# Designing a minibinder against a DUF1844 domain-containing protein

The binder covers a largely helical surface of its target, a DUF1844 domain-containing protein from Elusimicrobiota. Aromatic and methionine side chains lie in the middle, with polar and charged residues around them. The 79-residue binder lays its third helix along this surface.

Target sequence: MAEEQKLDFDVYFFNLLMMFASAAWQQLGKTASPVDGKISKDIKGAQTTINMLLMLRDKTKGNLNKKEEEMLISTISDLQINFADEAAKPENKIEEKKEEHKHSKDCGCH

Starting binder: SKKEIKEKLEIFLDSLDDDEPNADEFKAAIQAFIDQIDQGADNDVLISKAKLYKIFFEANGNEDGKDLFEEVIKELKAD

Backbone model:
């Protein structure tokens, strides 16, 4: 009974949403890249990712349960607020250490 | 503090019953959040993801997980 209520849809929807959210957060410079550990901004990319989530909202209308809809709306809202904050910053994020040399201690034994 | 948040998450992770229908998904969710803390994610990211994890645990009938992430949100906002 309980395991049947969680049809792969709930788990797959959550995972898909988290993938898009994580991409947008990284593009906003709010998390590091998992590949090289660096922070960079791609504000146009973040807008595209948010637009994809808006498209998903429109195309899934009437097919999400209340919890799924709440997750999607909450994610879009948080991303839109943070996108607006980043886009309003007068400084260009060019100087946000994109050229930061590899100063990390990624291997202390060498 | 994020150290205290991680400790609570690790205790919860260890407490998850293998008989729970979605134990693997719950464990993966907790570990993913811990990893985000370790990778230095911004508090805005952590708060936003914690709101999603709270809903995820609630939707799957895990009231303890829901309450944990509600506490995590409060602690991150107080930061």
């Amino acid at each position: 009974m309980a395991e049947e209520q969680k049809l792969d849809f709930d788990v797959y929807f959550f995972n898909l949403l988290m993938m898009f959210a994580s991409a947008a957060w990284q593009q906003l410079g709010k998390t590091a890249s998992p590949v090289d550990g660096k922070i960079s901004k791609d504000i146009k990319g973040a807008q595209t990712t948010i637009n994809m989530l808006l498209m998903l909202r429109d195309k899934t209308k009437g097919n999400l349960n209340k919890k799924e809809e709440e997750m999607l709306i909450s994610t879009i809202s948080d991303l839109q607020i943070n996108f607006a904050d980043e886009a309003a910053k007068p400084e260009n994020k060019i100087e946000e250490k994109k050229e930061e040399h590899k100063h990390s201690k990624d291997c202390g034994c060498h | 503090s994020k150290k205290e948040i991680k400790e609570k998450l690790e205790i919860f992770l260890d407490s998850l019953d293998d008989d729970e229908p979605n134990a693997d998904e719950f464990k993966a969710a907790i570990q993913a959040f811990i990893d985000q803390i370790d990778q230095g994610a911004d508090n805005d990211v952590l708060i936003s993801k914690a709101k999603l994890y709270k809903i995820f645990f609630e939707a799957n009938g895990n009231e303890d997980g829901k309450d944990l992430f509600e506490e995590v949100i409060k602690e991150l906002k107080a930061d």

Every structure and outcome here comes from computation, and no affinity is measured. Each step makes substitutions in the binder and compares the result with the reference, the best design so far.

## Aspartate 44 to serine, lysine 49 to histidine, leucine 52 to glutamine

Briefly, what do these substitutions do to predicted binding? They impair it.

Ser44 gives up a salt bridge to target Lys30, and His49 loses a hydrogen bond to target Ser22. Gln52 still packs against target Met18 and Met71 and bonds to Ser74, which apparently does not compensate.

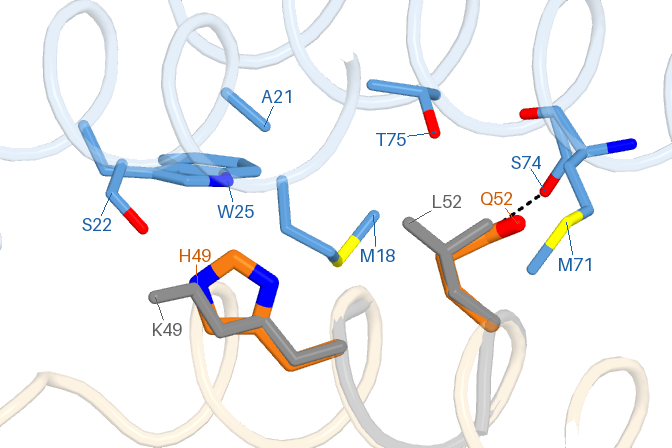
Leucine 52 to glutamine and lysine 49 to histidine near target Met18, Ser22, Met71 and Ser74, with old side chains gray, new ones orange and target residues blue. In every panel, a dashed line is a polar contact in that particular model; the text goes by what most predictions agree on, which may be fewer bonds.

## Aspartate 42 to glutamate, lysine 49 to phenylalanine

Would this pair be predicted to mature affinity? No, it stays about flat, and the reference stands.

Glu42 keeps its backbone hydrogen bond to target Lys30 and adds a salt bridge. Phe49 trades the bond to target Ser22 for broader packing across Met18, Ala21, Ser22 and Trp25. Gains and losses may cancel.

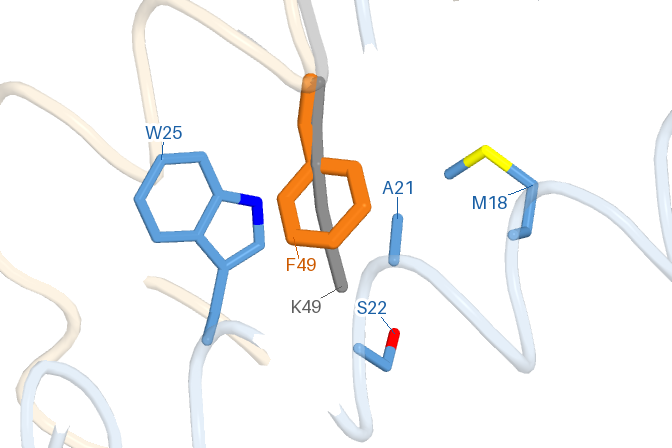
Lysine 49 to phenylalanine beside target Met18, Ala21, Ser22 and Trp25.

## Asparagine 22 to phenylalanine, lysine 49 to glutamine

Is this pair expected to enhance or reduce affinity? It is expected to reduce it.

Binder Phe22 only grazes target Leu7. Gln49 keeps contact with target Met18 but drops the Ser22 bond without gaining any packing, a plausible cost.

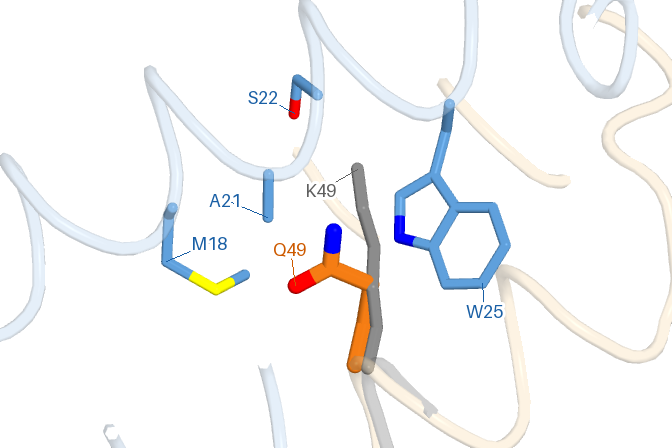
Lysine 49 to glutamine beside target Met18 and Ser22.

## Lysine 49 to glutamine, phenylalanine 56 to leucine

True or false: these substitutions change predicted binding very little. False; it deteriorates.

Gln49 again lacks the bond to target Ser22. Leu56 keeps contact with target Phe14 and adds Phe9, so the lost ring cannot clearly be blamed.

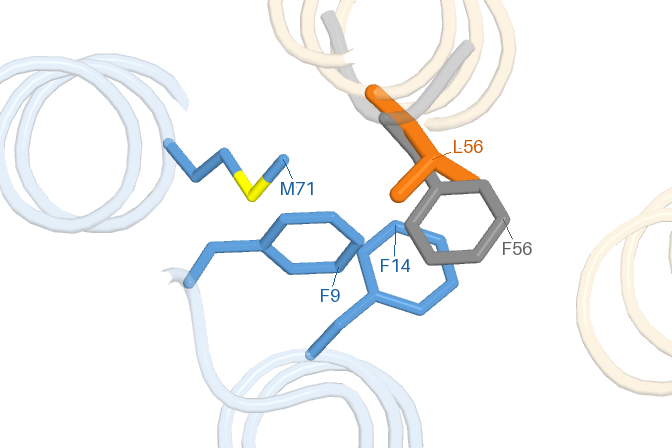
Phenylalanine 56 to leucine near target Phe9 and Phe14.

## Serine 15 to glutamate, lysine 49 to glutamate, leucine 52 to glycine

Would you kindly say whether this variant is predicted to improve on the reference? No, it is a step backward.

Position 15 makes no lasting contact either way, and Glu49 loses target Ser22. Gly52 has no side chain to rest on target Met18 and Met71, and glycine also tends to destabilize helices.

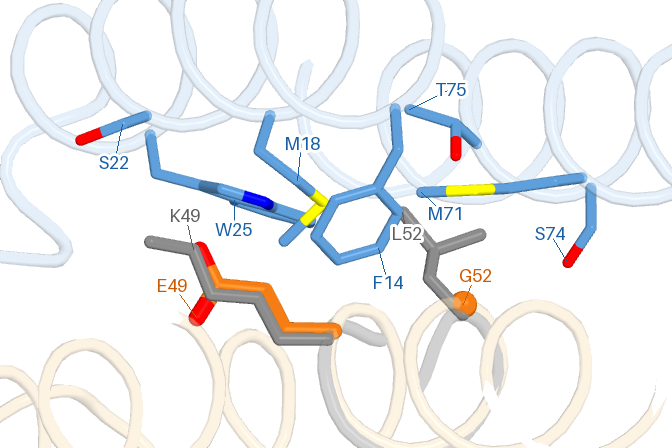
Leucine 52 to glycine and lysine 49 to glutamate near target Met18, Ser22 and Met71.

## Glutamate 25 to valine, lysine 51 to asparagine

My colleague expects this variant to bind more poorly than the reference; is that so? Yes, the prediction agrees.

Asn51 exchanges a salt bridge with target Asp78 for a hydrogen bond to Ser74, while binder Val25 merely brushes target Val11. Either substitution could be responsible.

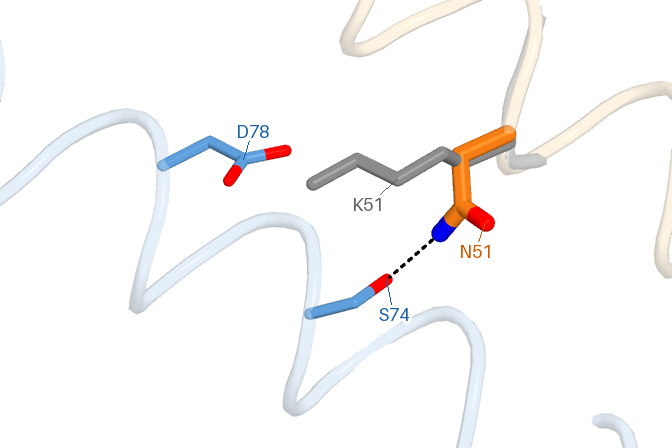
Lysine 51 to asparagine beside target Ser74 and Asp78.

## Valine 45 to leucine, lysine 51 to serine

In short, how does this pair affect predicted binding? Hardly at all, so the reference stays.

Leu45 covers target Trp25, Lys30 and Thr31 as valine does. Ser51 loses target Asp78, and binder Asp44 loses its salt bridge, but binder Gln36 gains a bond to target Thr31. The Asp78 salt bridge thus seems dispensable in this setting.

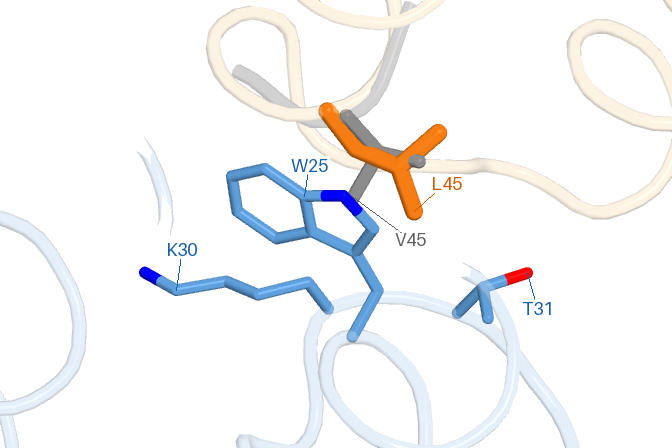
Valine 45 to leucine against target Trp25, Lys30 and Thr31.

## Alanine 59 to glycine, asparagine 60 to aspartate

Would these count as affinity-maturing substitutions? No, they erode predicted affinity.

Gly59 gives up most of alanine's contact with target Lys67. Asp60 pairs with that lysine as binder Glu58 lets go of it, but also sits near target Asp10, where like charges probably repel.

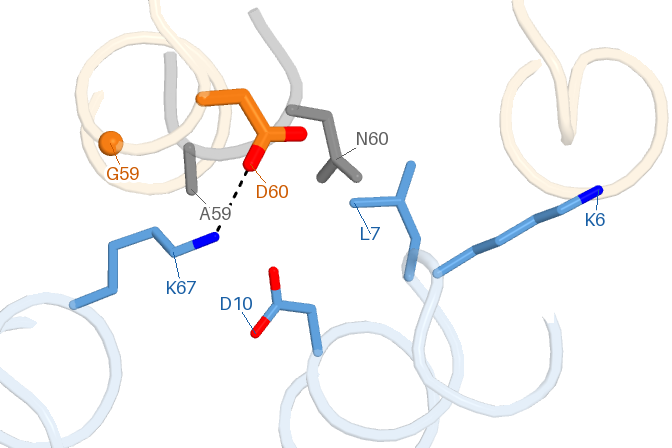
Asparagine 60 to aspartate and alanine 59 to glycine near target Asp10 and Lys67.

## Leucine 52 to asparagine, alanine 59 to glutamate

Should this pair be expected to raise or lower affinity? To raise it, and the variant becomes the reference.

Asn52 preserves the packing on target Met18 and Met71 while hydrogen bonding to Thr75, suiting a site where nonpolar and polar surfaces meet. Glu59 lies against target Phe9 as well as Lys67.

Elsewhere, binder Gln39, Lys51 and Phe56 gain contacts with target Ala32, Ser74 and Val11, respectively, while binder Asp44 and Glu58 lose their salt bridges. The two substitutions' contributions cannot be separated.

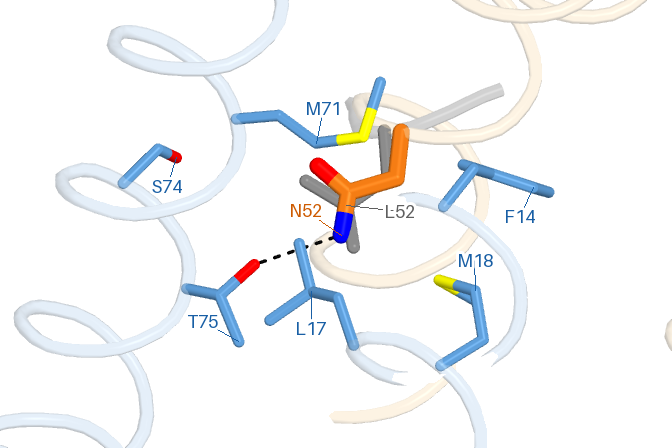
Leucine 52 to asparagine among target Met18, Met71 and Thr75.

## Glutamate 7 to arginine, glutamine 39 to asparagine, serine 48 to arginine

True or false: this trio leaves predicted binding nearly unchanged. False; it deteriorates sharply.

Binder Arg7 has no stable contact, and Asn39 keeps the backbone bond to target Ala32. Arg48 replaces serine's hydrogen bond to target Asp78 with a salt bridge, but binder Lys51 loses both Asp78 and Ser74. The bulky arginine may crowd out its neighbor.

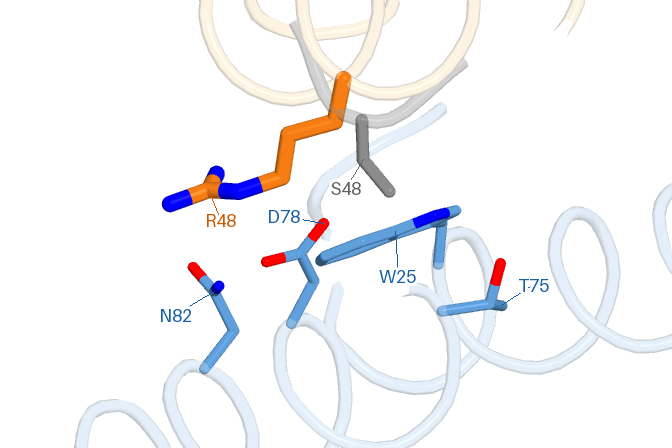
Serine 48 to arginine beside target Trp25 and Asp78.

## Glutamine 39 to isoleucine, serine 48 to valine

Could you tell me whether this variant is a predicted improvement? No, it is a large step backward.

Binder Ile39 touches target Ala32 without the backbone bond. Val48 still packs against target Trp25 and Asp78 but has no hydroxyl to offer the carboxylate, and binder Lys51 again loses both partners. Position 48 probably needs to be small and polar.

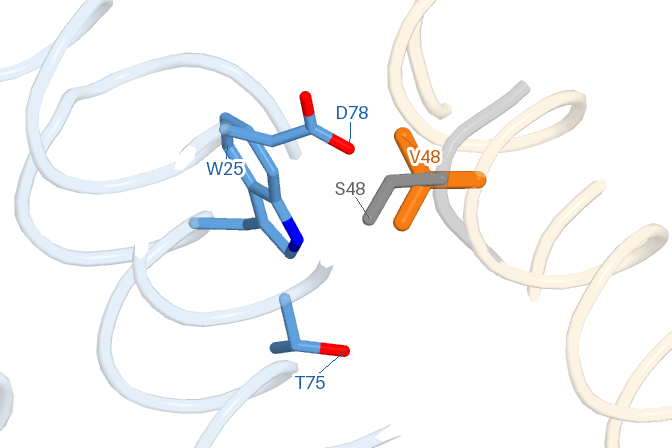
Serine 48 to valine beside target Trp25 and Asp78.

## Alanine 41 to valine, aspartate 42 to serine, lysine 51 to arginine

Is my colleague right to expect weaker binding from this variant? Yes, it is predicted to be weaker.

Val41 gains packing on target Thr31, but the backbone bonds from binder positions 42 and 39 to target Lys30 and Ala32 disappear. Arg51 holds target Asp78 but not Ser74. Loosening the grip on the target's loop may contribute.

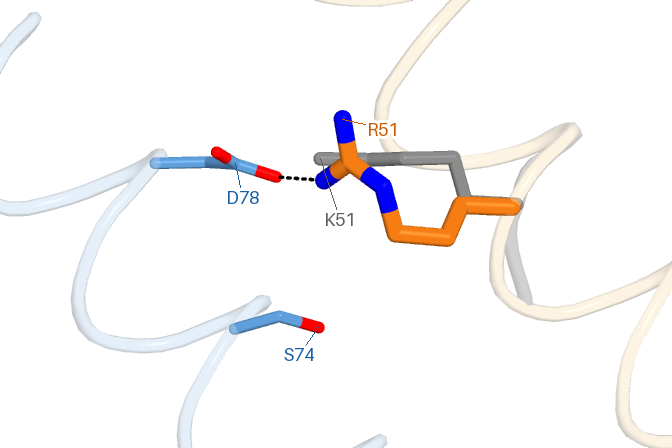
Lysine 51 to arginine beside target Ser74 and Asp78.

## Glycine 40 to glutamate, valine 45 to threonine, asparagine 60 to aspartate

Briefly, what happens to predicted binding? It is greatly impaired.

Glu40, like glycine, only skims target Lys30, and Asp60 finds no lasting partner. The more polar Thr45 keeps target Trp25 but loses Lys30. Binder Lys49 leaves target Met18 and Lys51 loses both partners, suggesting a shift along the helix.

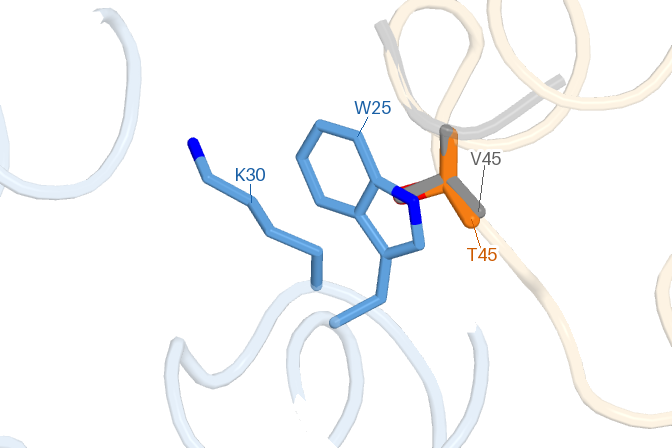
Valine 45 to threonine beside target Trp25 and Lys30.

## Lysine 49 to arginine, glutamate 59 to lysine

Would this pair mature affinity in the model? No, it erodes it.

Arg49 preserves the contacts with target Met18 and Ser22. Lys59 forms a salt bridge with target Asp10 but leaves Phe9, as does binder Phe56. That lost packing, or a positive charge beside target Lys67, may outweigh the gain.

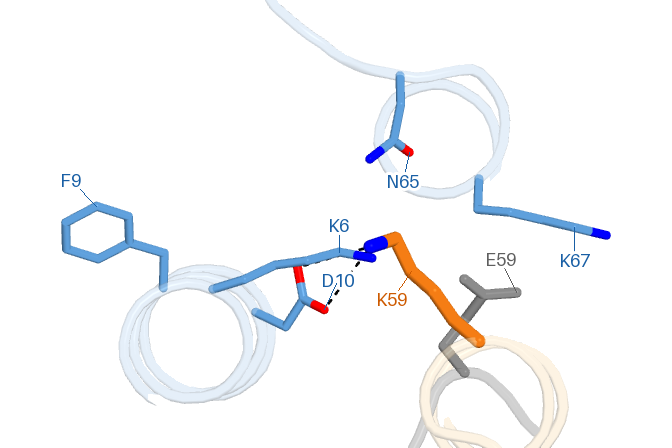
Glutamate 59 to lysine near target Phe9, Asp10 and Lys67.

## Valine 45 to glutamate, lysine 49 to tryptophan, glutamate 58 to tyrosine

Is this trio expected to be affinity-enhancing or affinity-reducing? It is expected to be reducing.

Trp49 spreads from target Met18 to Trp25 but loses the Ser22 bond, and Tyr58 finds no partner. Glu45 loses target Lys30, as does the backbone of binder Asp42, while binder Tyr53 leaves target Met18. The larger ring apparently cannot offset these losses.

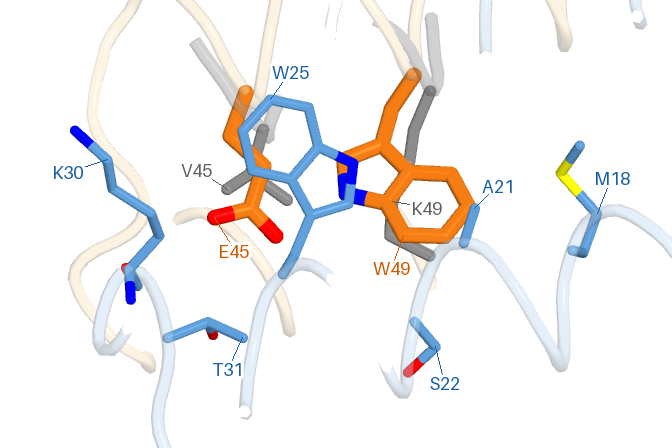
Lysine 49 to tryptophan and valine 45 to glutamate near target Met18, Trp25 and Lys30.

## Glutamate 25 to tyrosine, aspartate 42 to tyrosine

True or false: this pair makes little difference to predicted binding. False; it worsens.

Binder Tyr25 gains packing on target Val11, and Tyr42 keeps the backbone bond and packing at target Lys30. These contacts do not explain the decline.

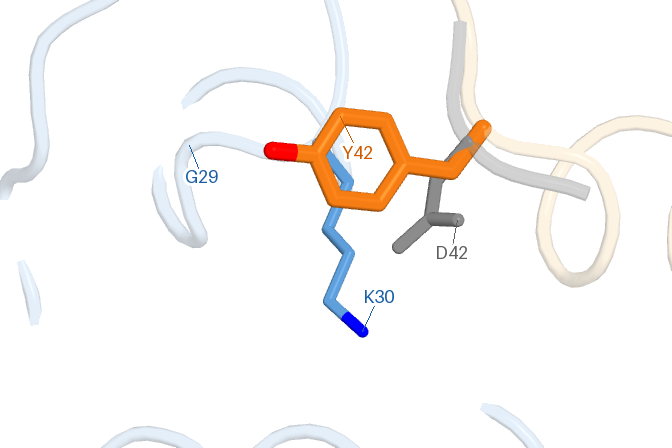
Aspartate 42 to tyrosine beside target Gly29 and Lys30.

## Glutamine 39 to asparagine, glycine 40 to glutamine, asparagine 60 to leucine

Would you let me know whether this variant is predicted to beat the reference? Yes, it is an improvement and becomes the reference.

Asn39 retains the backbone bond to target Ala32 and adds a hydrogen bond to Thr31. Gln40 reaches target Ile39, and Leu60 turns a glancing contact into nonpolar packing on target Val11. Both ends of the interface gain, though no one substitution can claim the credit.

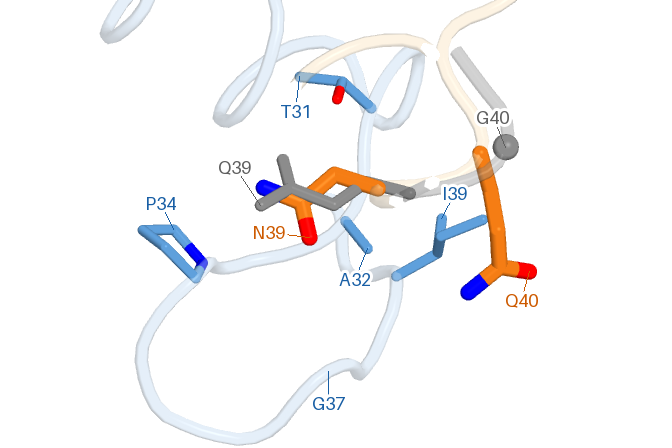
Glutamine 39 to asparagine and glycine 40 to glutamine near target Thr31, Ala32 and Ile39.

## Glutamine 40 to valine, leucine 60 to valine

A colleague suspects that this variant binds less well; do you agree? Yes, so does the prediction.

Valine appears too short at both sites: Val40 loses target Ile39, and Val60 loses target Val11. The bonds from binder Asn39 and Asp42 to the target's loop also vanish, despite a few new contacts nearby.

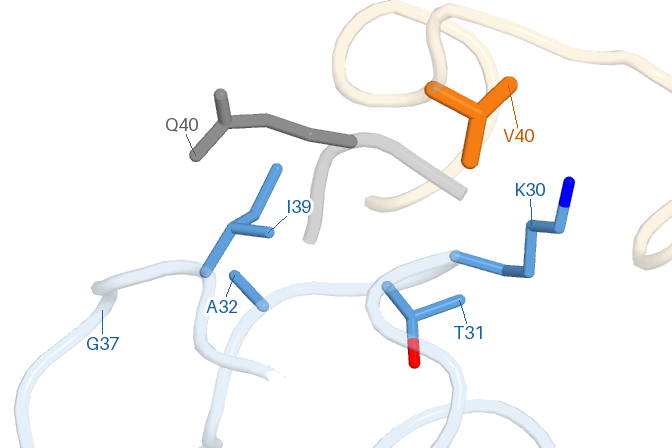
Glutamine 40 to valine near target Lys30, Thr31 and Ile39.

## What this target wants from a binder

The best design carries Asn39, Gln40, Asn52, Glu59 and Leu60. Its interface is modelled with confidence, and it is predicted to bind far better than the starting binder.

Final binder: SKKEIKEKLEIFLDSLDDDEPNADEFKAAIQAFIDQIDNQADNDVLISKAKNYKIFFEELGNEDGKDLFEEVIKELKAD

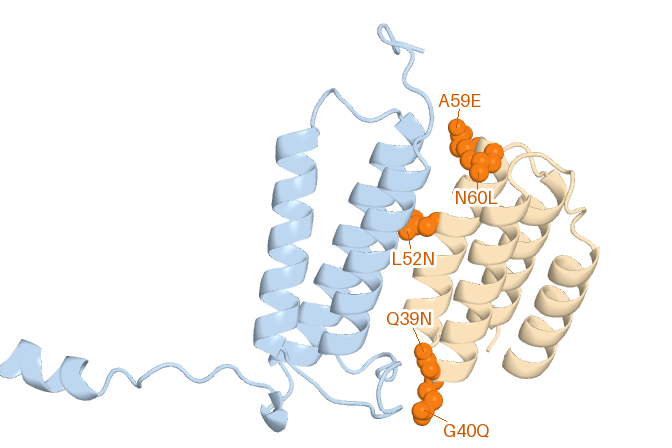
The final complex, with the target pale blue, the binder pale orange and side chains that differ from the start as orange spheres.

Along the third helix, the predictions favor nonpolar Val45 against target Trp25, small polar Ser48 at target Asp78, and lysines 49 and 51 reaching target Ser22, Ser74 and Asp78. Binder Asn52 combines methionine packing with a bond to target Thr75, while Tyr53, Ile55 and Phe56 cover target Phe14, Met18 and Met71.

At one end, they favor the reach of binder Glu59 and Leu60 toward target Phe9, Lys67 and Val11. At the other, they favor binder Asn39 and Asp42 bonded to the target's Lys30–Ala32 loop, with Gln40 against target Ile39.

Designs fare worse with arginine or valine at binder position 48, polar residues at 45, glycine at 52 or 59, aspartate at 60, or a replacement at 49 that loses target Ser22 without adding packing. These lessons all come from combined substitutions, so each remains an inference.